The target is a VVA0879 family protein from Desulfovibrio.

Target sequence: MEIRQITWAELEARLEAQGVPYEHYAFKCAHCGHVQSPVSLAKHMSPDAALQAVYSACEGCFTKLSFRKNKEVGCSCRLTGNAFPHKLEVLKDGAQIPIFEPASAAEAQELMQKNMAFVRRCRVCGCDNFHACPGGCYWIEKDLCSACEGKG

Starting minibinder sequence: QTLLAYLKANKKKIKANPDSAIEIVKEYGKRNGKSNSELIKILKSIRFLFLLSSFMKKVIKELIKYFEEEAKKQ

Predicted structure:
Amino acid sequence: MEIRQITWAELEARLEAQGVPYEHYAFKCAHCGHVQSPVSLAKHMSPDAALQAVYSACEGCFTKLSFRKNKEVGCSCRLTGNAFPHKLEVLKDGAQIPIFEPASAAEAQELMQKNMAFVRRCRVCGCDNFHACPGGCYWIEKDLCSACEGKG
Amino acid sequence: QTLLAYLKANKKKIKANPDSAIEIVKEYGKRNGKSNSELIKILKSIRFLFLLSSFMKKVIKELIKYFEEEAKKQ
Repeated sequence: MEIRQITWAELEARLEAQGVPYEHYAFKCAHCGHVQSPVSLAKHMSPDAALQAVYSACEGCFTKLSFRKNKEVGCSCRLTGNAFPHKLEVLKDGAQIPIFEPASAAEAQELMQKNMAFVRRCRVCGCDNFHACPGGCYWIEKDLCSACEGKG
Repeated sequence: QTLLAYLKANKKKIKANPDSAIEIVKEYGKRNGKSNSELIKILKSIRFLFLLSSFMKKVIKELIKYFEEEAKKQ
């Protein structure tokens, strides 16, 4: 069994080649083949936590469905727990960090289309948890940001 | 909004005065109920996955150093 290594720059290039915004960057679970993104994980956790988990913990870890282990729902795979062998590492600051394989551009774009409805957006300006208004903003209603107070 | 989105929304201010990044992250933590340890975890994940410019990589690196030192005091 051979573990492949890539540089940080190579990882960035592969993710950029997916042709989706960074919140939709897609990774494929090394164990079950589930394709996931920060937006898909954000259904189960805070958006910041989703960015932290997407490359090393399968979505099934955060649902009650991991026992089914299939591509549609995910599994209990976590690369940091050493319970499942990884096939890819990224080199960063002298460390070898296990990650899930970046998905293909087609897979990322398909996942993005499926997940568009789960992105919480301001009804006035269209900002979301991954793209704030200039200067920053925060939610004052479920679908209204602080930059748009009184406008909608 | 995520910390990454918040930092991107303030990129001009940070470029003009890099030390302003500290106050920006402190304000984010206060508004979102994040402890210093939670902020460090978020910053490290941003540095890993979504750093596209050398300037922002350096800013994130200095932010991590700052909050790690603050955590040692408390």

Every structure and change in binding described here was predicted by computer, and none was measured.

The first design, p.Leu3Ile + p.Ala5Gln, scored below the starting binder, which remained the current lead. In the binder's first helix, the backbone of Leu3 had hydrogen-bonded to target Asp48, while Ala5 had rested against target Phe130. The variant could not be placed reliably on the target, and either swap could have been responsible.

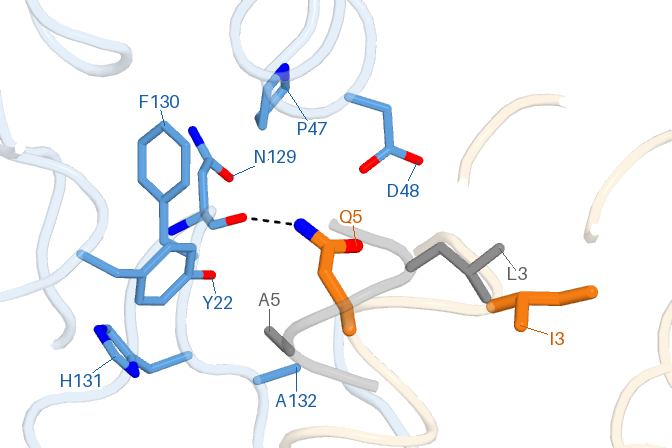
The p.Leu3Ile + p.Ala5Gln swaps near target Asp48 and Phe130, with old side chains in gray, new ones in orange and target residues in blue. Each close-up shows one of several predicted models, with close polar atoms joined by dashes; the description keeps to bonds found in a majority of the models.

With p.Arg31Ala, predicted binding was weaker. Arg31, in the binder's second helix, had lain against target Tyr138. The alanine variant had no dependable binding pose, but a lone methyl group may simply be too short to reach that ring.

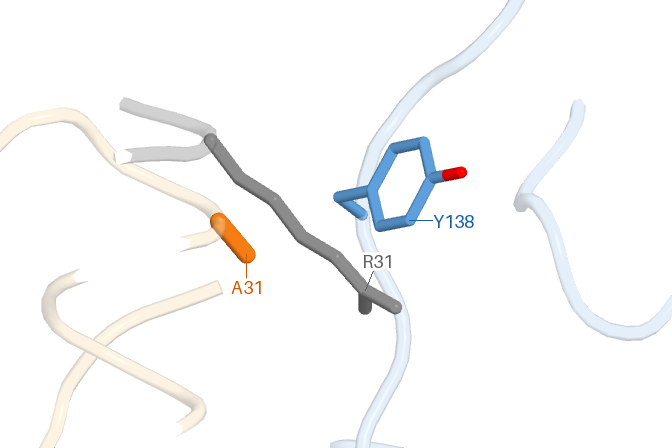
The p.Arg31Ala swap beside target Tyr138.

Next, p.Leu4Glu + p.Lys34Arg scored below the current lead. Binder Leu4 had touched target Tyr22, and Lys34, in a binder loop, had only grazed target Asp48. A charged glutamate may be a poor partner for the aromatic ring, although the paired swaps and an uncertain pose left the cause open.

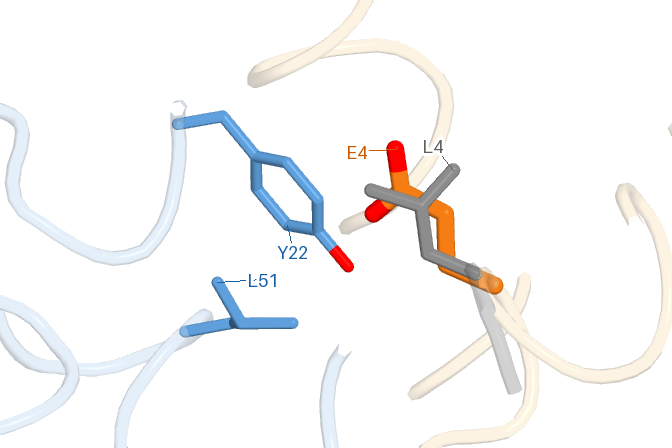
The p.Leu4Glu swap with target Tyr22 and Leu51.

The pair p.Thr2Ser + p.Ala9Gly weakened predicted binding. Binder Thr2 had nestled among target Pro47, Asp48, Leu51 and Phe130 while hydrogen-bonding to the backbone of Asn129. Binder Ala9 had touched target Ala132 and Pro134 and shared a backbone hydrogen bond with Gly135. No trustworthy pose emerged. Glycine removes a methyl group and tends to loosen helices, which offers one possible explanation.

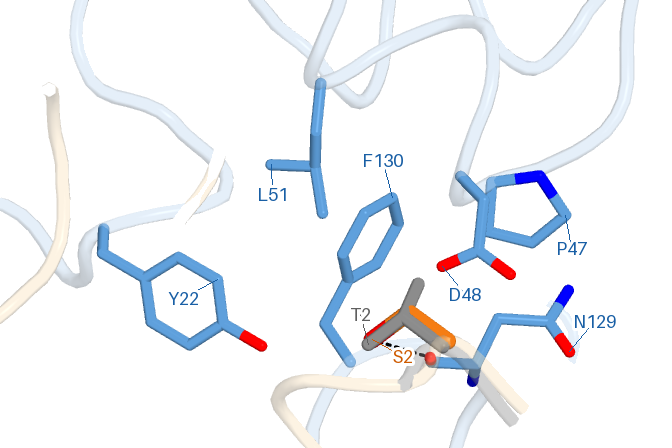
The p.Thr2Ser swap among target Pro47, Asp48, Leu51, Asn129 and Phe130.

The p.Arg47Val design scored about level with the current lead and was not kept. This position in the binder's third helix hydrogen-bonded to target Lys92 through its backbone. Valine preserved that bond, probably explaining why the side chain mattered little.

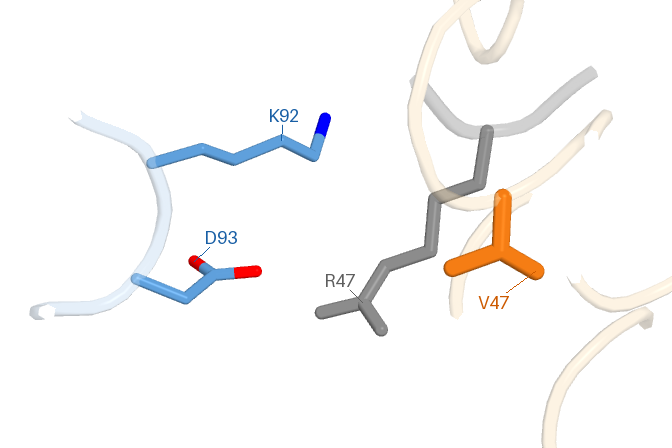
The p.Arg47Val swap near target Lys92 and Asp93.

After p.Leu4Tyr, predicted binding was essentially unchanged, so leucine stayed. Both side chains leaned on target Tyr22, and the larger aromatic ring found no additional partner.

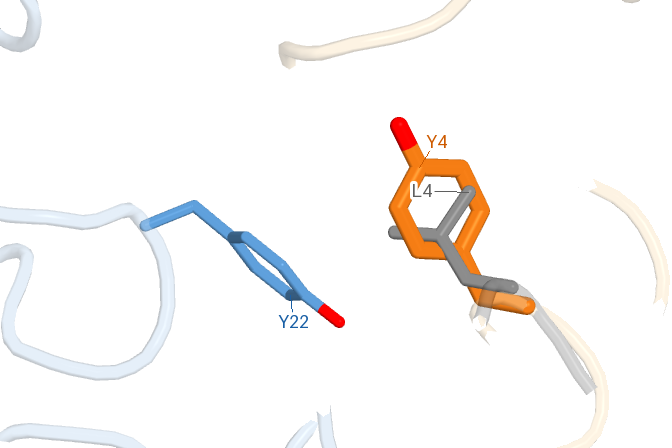
The p.Leu4Tyr swap next to target Tyr22.

With p.Lys34Tyr, predicted binding was stronger, and this design became the current lead. Where the loop lysine had only brushed target Asp48, tyrosine formed a hydrogen bond to it. Lysine might seem the natural partner for an aspartate, but a rigid ring may hold a hydrogen-bond donor in place better than a flexible chain does.

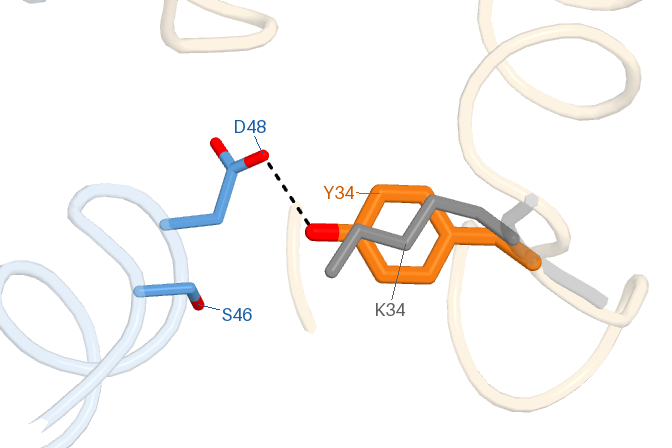
The p.Lys34Tyr swap with target Ser46 and Asp48.

Built on that design, p.Thr2Asp + p.Tyr28Val scored far below it. Both original residues had met target Asp48, Thr2 by close contact and Tyr28 through a hydrogen bond from the second helix. The variant's placement was uncertain. Plausibly, aspartate brought a repelling charge near Asp48, valine gave up the hydrogen bond, or both hurt together.

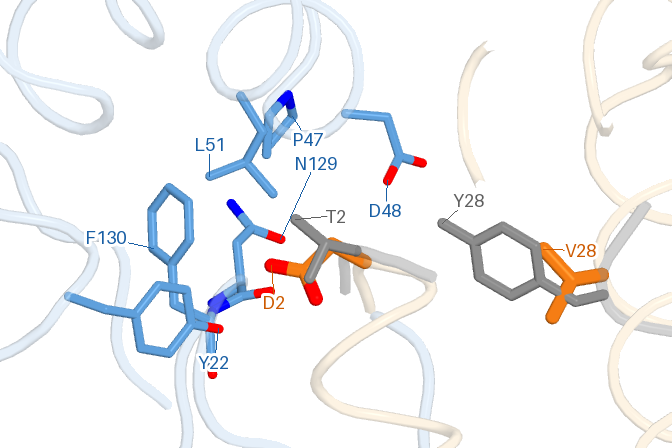
The p.Thr2Asp + p.Tyr28Val variant laid onto the earlier design's pose, near target Pro47, Asp48 and Asn129.

The p.Leu49Met swap made no clear difference to predicted binding and was set aside. In the third helix, Leu49 had pressed against target Phe27 and Tyr55, whereas methionine only skimmed target Trp8 and Leu51. A salt bridge that the current lead made between binder Arg47 and target Asp93 also disappeared. The contacts did not explain why these losses were tolerated.

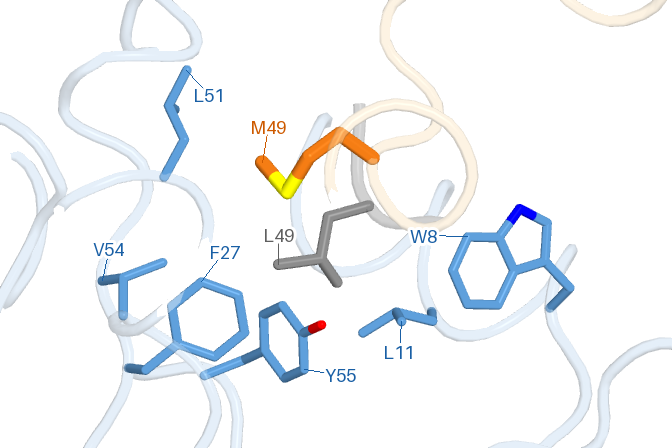
The p.Leu49Met swap among target Trp8, Phe27, Leu51 and Tyr55.

One position earlier, p.Phe48Gly made predicted binding much weaker. The binder's phenylalanine had occupied a largely hydrophobic pocket formed by target Trp8, Tyr55, Val90, Lys92, Ile97 and Ile99. Glycine has no side chain to fill that space, which probably explains why the variant found no convincing pose.

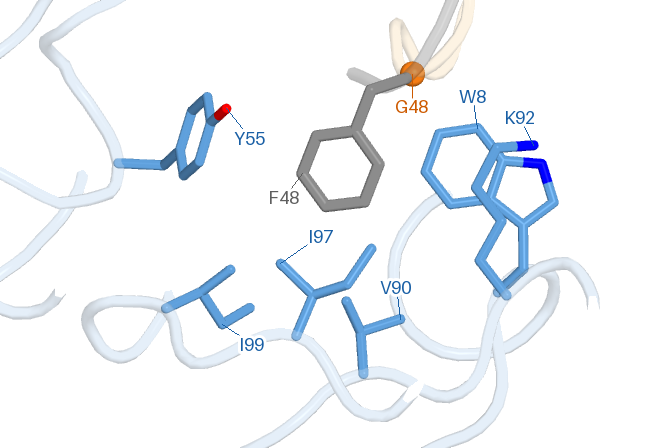
The p.Phe48Gly variant laid onto the earlier design's pose, with target Trp8, Tyr55, Val90, Lys92, Ile97 and Ile99.

The combination p.Thr2Ser + p.Lys41Asn scored above the current lead, and both swaps were carried forward. Serine kept the hydrogen bonds to target Asn129 and the contact with Pro47, but shed threonine's other packing. Binder position 41, in the third helix, only grazed target Gln52 before and after.

Elsewhere, binder Tyr34 settled against target Asp48, and binder Gln1 reached target Trp139 while losing its hydrogen bonds to Asp128 and Asn129. Binder Ala9 also left target Ala132. Neither swap could be credited alone, though serine's presence here suggested that glycine had been the trouble in p.Thr2Ser + p.Ala9Gly.

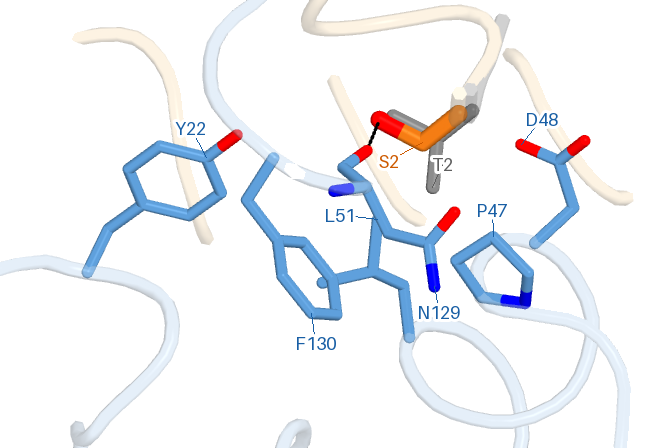
The p.Thr2Ser swap beside target Pro47, Asp48 and Asn129.

Predicted binding was much stronger with p.Phe50Gly, which became the current lead. This loop phenylalanine had contacted target Tyr22, Tyr25, Pro38 and Leu51, while glycine hardly reached target Glu12. The gains appeared elsewhere: binder Leu4 met target Leu51, binder Ser45 hydrogen-bonded to target Tyr55, and binder Arg47 lay against target Trp8. Removing the ring, or freeing the backbone, may have let the surrounding interface seat better.

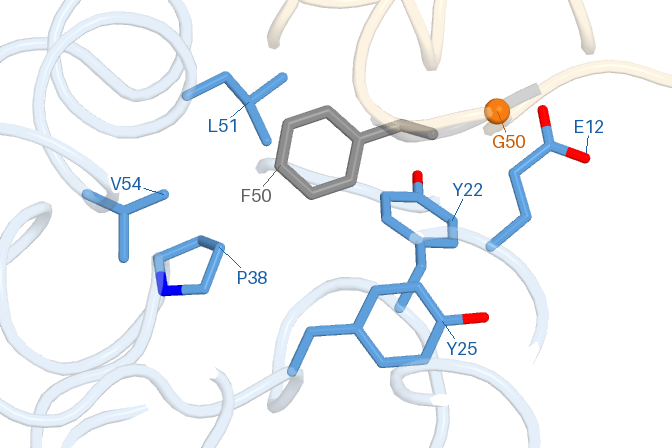
The p.Phe50Gly swap with target Glu12, Tyr22, Tyr25, Pro38 and Leu51.

The p.Phe48Asp design scored far below the current lead. Aspartate still touched target Trp8 and formed a salt bridge with Lys92, but it lost the backbone hydrogen bond to Trp8 and the rest of the pocket, which by now included target Leu11. The contacts gained elsewhere with p.Phe50Gly vanished too. A charge pair was apparently a poor trade for burying a nonpolar side chain.

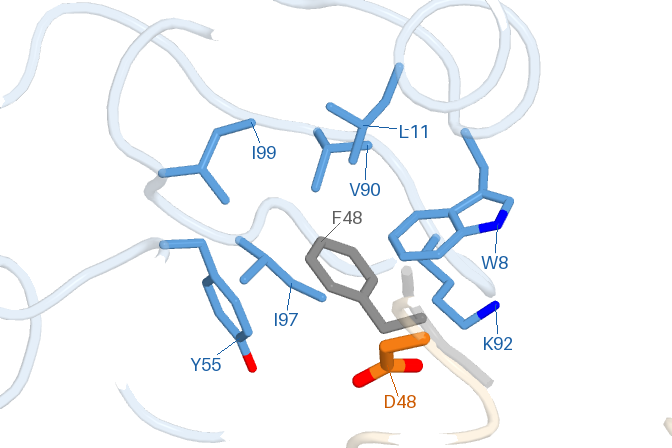
The p.Phe48Asp swap among target Trp8, Leu11, Tyr55, Lys92 and Ile97.

For p.Arg47Leu + p.Phe48Leu, predicted binding stayed about the same, and the current lead stood. Binder Leu47 touched target Trp8 and Lys92, giving up arginine's salt bridge with Asp93 but also removing a positive charge next to Lys92. Binder Leu48 retained the backbone hydrogen bond to target Trp8 and contacts with Leu11, Tyr55 and Ile97, suggesting that a smaller hydrophobic residue could serve the pocket. The binder's own Leu51 shifted from target Tyr22 and Leu51 to Glu12 and Glu16.

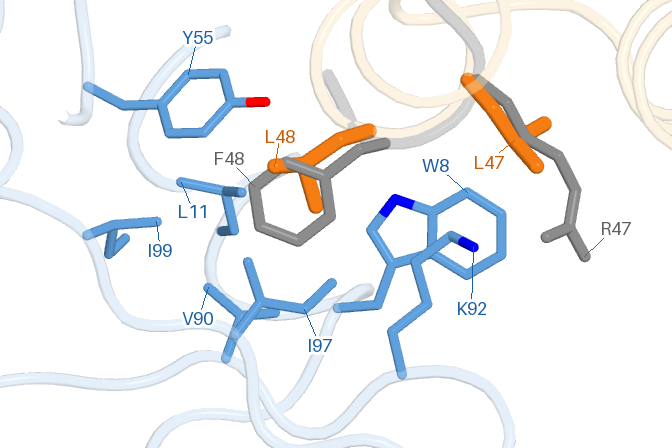
The p.Arg47Leu + p.Phe48Leu swaps near target Trp8, Leu11, Tyr55, Lys92 and Ile97.

Together, p.Ser2Thr + p.Ile42Thr + p.Ser45Ile made predicted binding far weaker. In the third helix, Ile42 had rested on target Asp48, and Ser45 had touched target Gln52 and hydrogen-bonded to Tyr55. An isoleucine side chain cannot make that bond, and threonine offers less nonpolar surface at position 42. Without a reliable pose, the effects of the three swaps could not be separated.

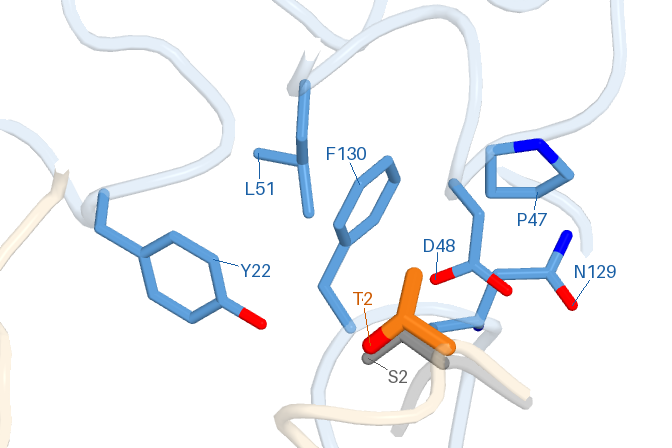
The p.Ser2Thr swap with target Pro47, Asp48, Asn129 and Phe130.

The p.Leu49Ile design landed far below the current lead. Isoleucine kept contact with target Phe27 but exchanged Tyr55 for target Leu51. Binder Ser45 lost its bond to target Tyr55, binder Phe48 its packing against target Trp8, and binder Leu51 its contact with target Tyr22. New contacts from binder Arg47 to target Lys92 and binder Lys57 to target Trp8 did not compensate. Since methionine had been tolerated in an earlier lead, branching close to the helix backbone may have been the problem.

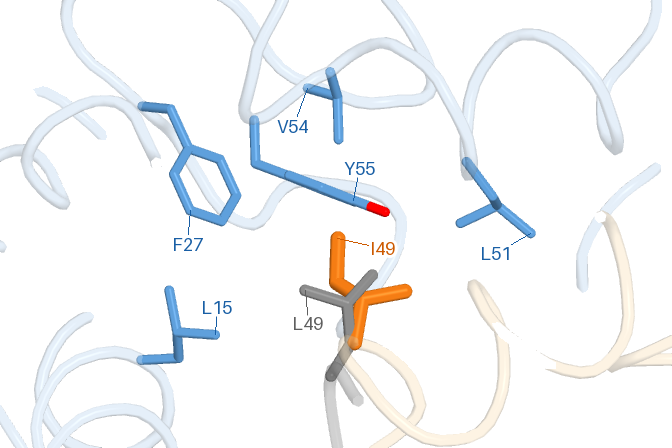
The p.Leu49Ile swap near target Phe27, Leu51 and Tyr55.

With p.Arg31Leu + p.Ser45Gln + p.Phe48Leu, predicted binding was much weaker. Binder Leu31 still touched target Tyr138, and Gln45 still hydrogen-bonded to target Tyr55. Binder Leu48, however, reached less of the pocket and lacked the backbone bond to target Trp8. Packing was also lost between binder Tyr34 and target Asp48, and between binder Arg47 and target Trp8. The longer glutamine might have displaced the helix, but no swap was tested alone.

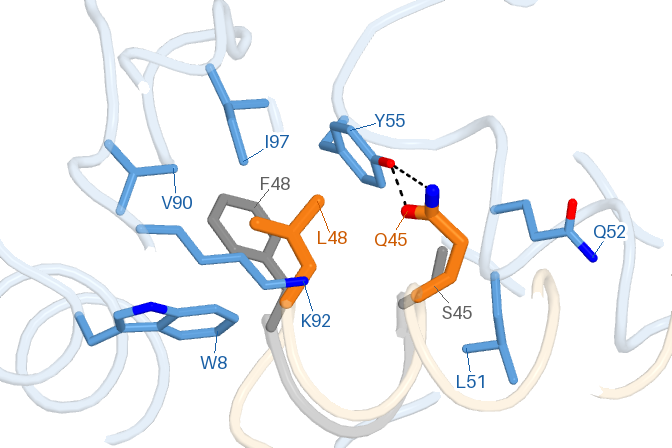
The p.Ser45Gln + p.Phe48Leu swaps among target Trp8, Gln52, Tyr55 and Ile97.

The pair p.Asn10Val + p.Tyr34Lys scored far below the current lead. Valine, in the first helix, stayed against target Gly135 but lost asparagine's hydrogen bond to its backbone. Lysine again made only glancing contact with target Asp48. Binder Tyr28 also stopped packing against that aspartate, and binder Ser45 lost its bond to target Tyr55. The result fit the earlier benefit of Tyr34, though the valine may have contributed.

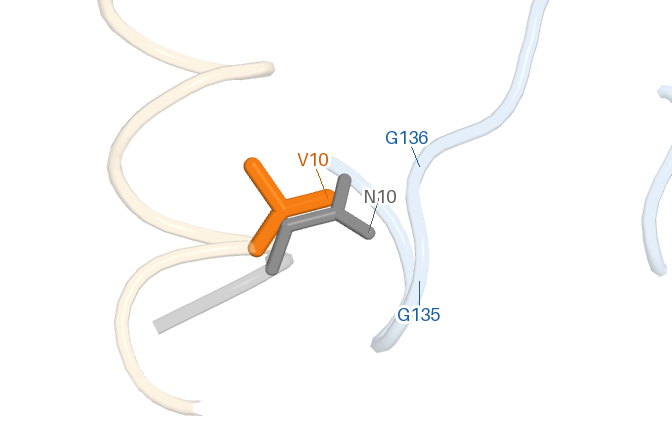
The p.Asn10Val swap beside target Gly135 and Gly136.

The combination p.Leu4Ala + p.Lys13Arg + p.Phe48Leu gave stronger predicted binding and became the current lead. Binder Ala4 kept contact with target Tyr22 but not target Leu51, while first-helix position 13 had no consistent target partner with either side chain. Binder Leu48 held the backbone bond to target Trp8 and touched Leu11, Tyr55, Lys92 and Ile97. Binder Ser45 and Arg47 gained packing against target Tyr55 and Lys92, respectively. Leu48 had now appeared in designs with three different outcomes, so the gain could not be assigned to it.

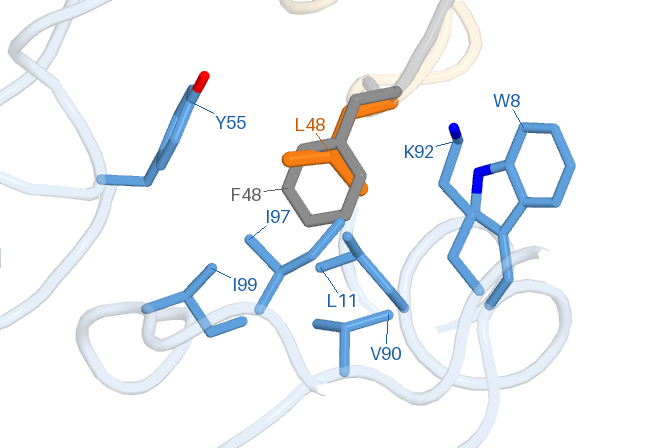
The p.Phe48Leu swap with target Trp8, Leu11, Tyr55, Lys92 and Ile97.

That design was the best overall, scoring far above the start with a confidently predicted interface. It carried p.Leu4Ala + p.Lys13Arg + p.Phe48Leu on top of the earlier p.Thr2Ser + p.Lys34Tyr + p.Lys41Asn + p.Phe50Gly.

Final sequence: QSLAAYLKANKKRIKANPDSAIEIVKEYGKRNGYSNSELINILKSIRLLGLLSSFMKKVIKELIKYFEEEAKKQ

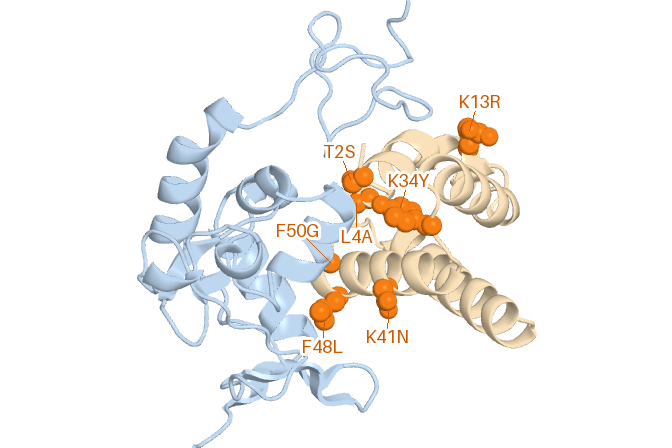
The whole final complex, with the target in pale blue, the binder in pale orange and side chains that differ from the start as orange spheres.

For this target, the predictions favor a hydrophobic side chain at binder position 48, either phenylalanine or, in a suitable setting, leucine, in the pocket around target Trp8, Leu11, Tyr55 and Ile97. Next to it, they favor leucine at 49, with methionine tolerated, and glycine over phenylalanine at 50. Tyrosine at 34 supplies a hydrogen bond to target Asp48, and arginine at 31 reaches target Tyr138. With less certainty, because the evidence came from combined swaps, they also favor hydrogen-bonding side chains at binder Ser2, Asn10, Tyr28 and Ser45, facing target Asn129, Gly135, Asp48 and Tyr55, respectively.

Binder positions 4 and 47 appear more forgiving, each accepting several nonpolar or aromatic residues. The predictions argue against glycine or aspartate at 48, isoleucine at 49 and alanine at 31, and more tentatively against glycine at 9 and acidic residues at 2 or 4.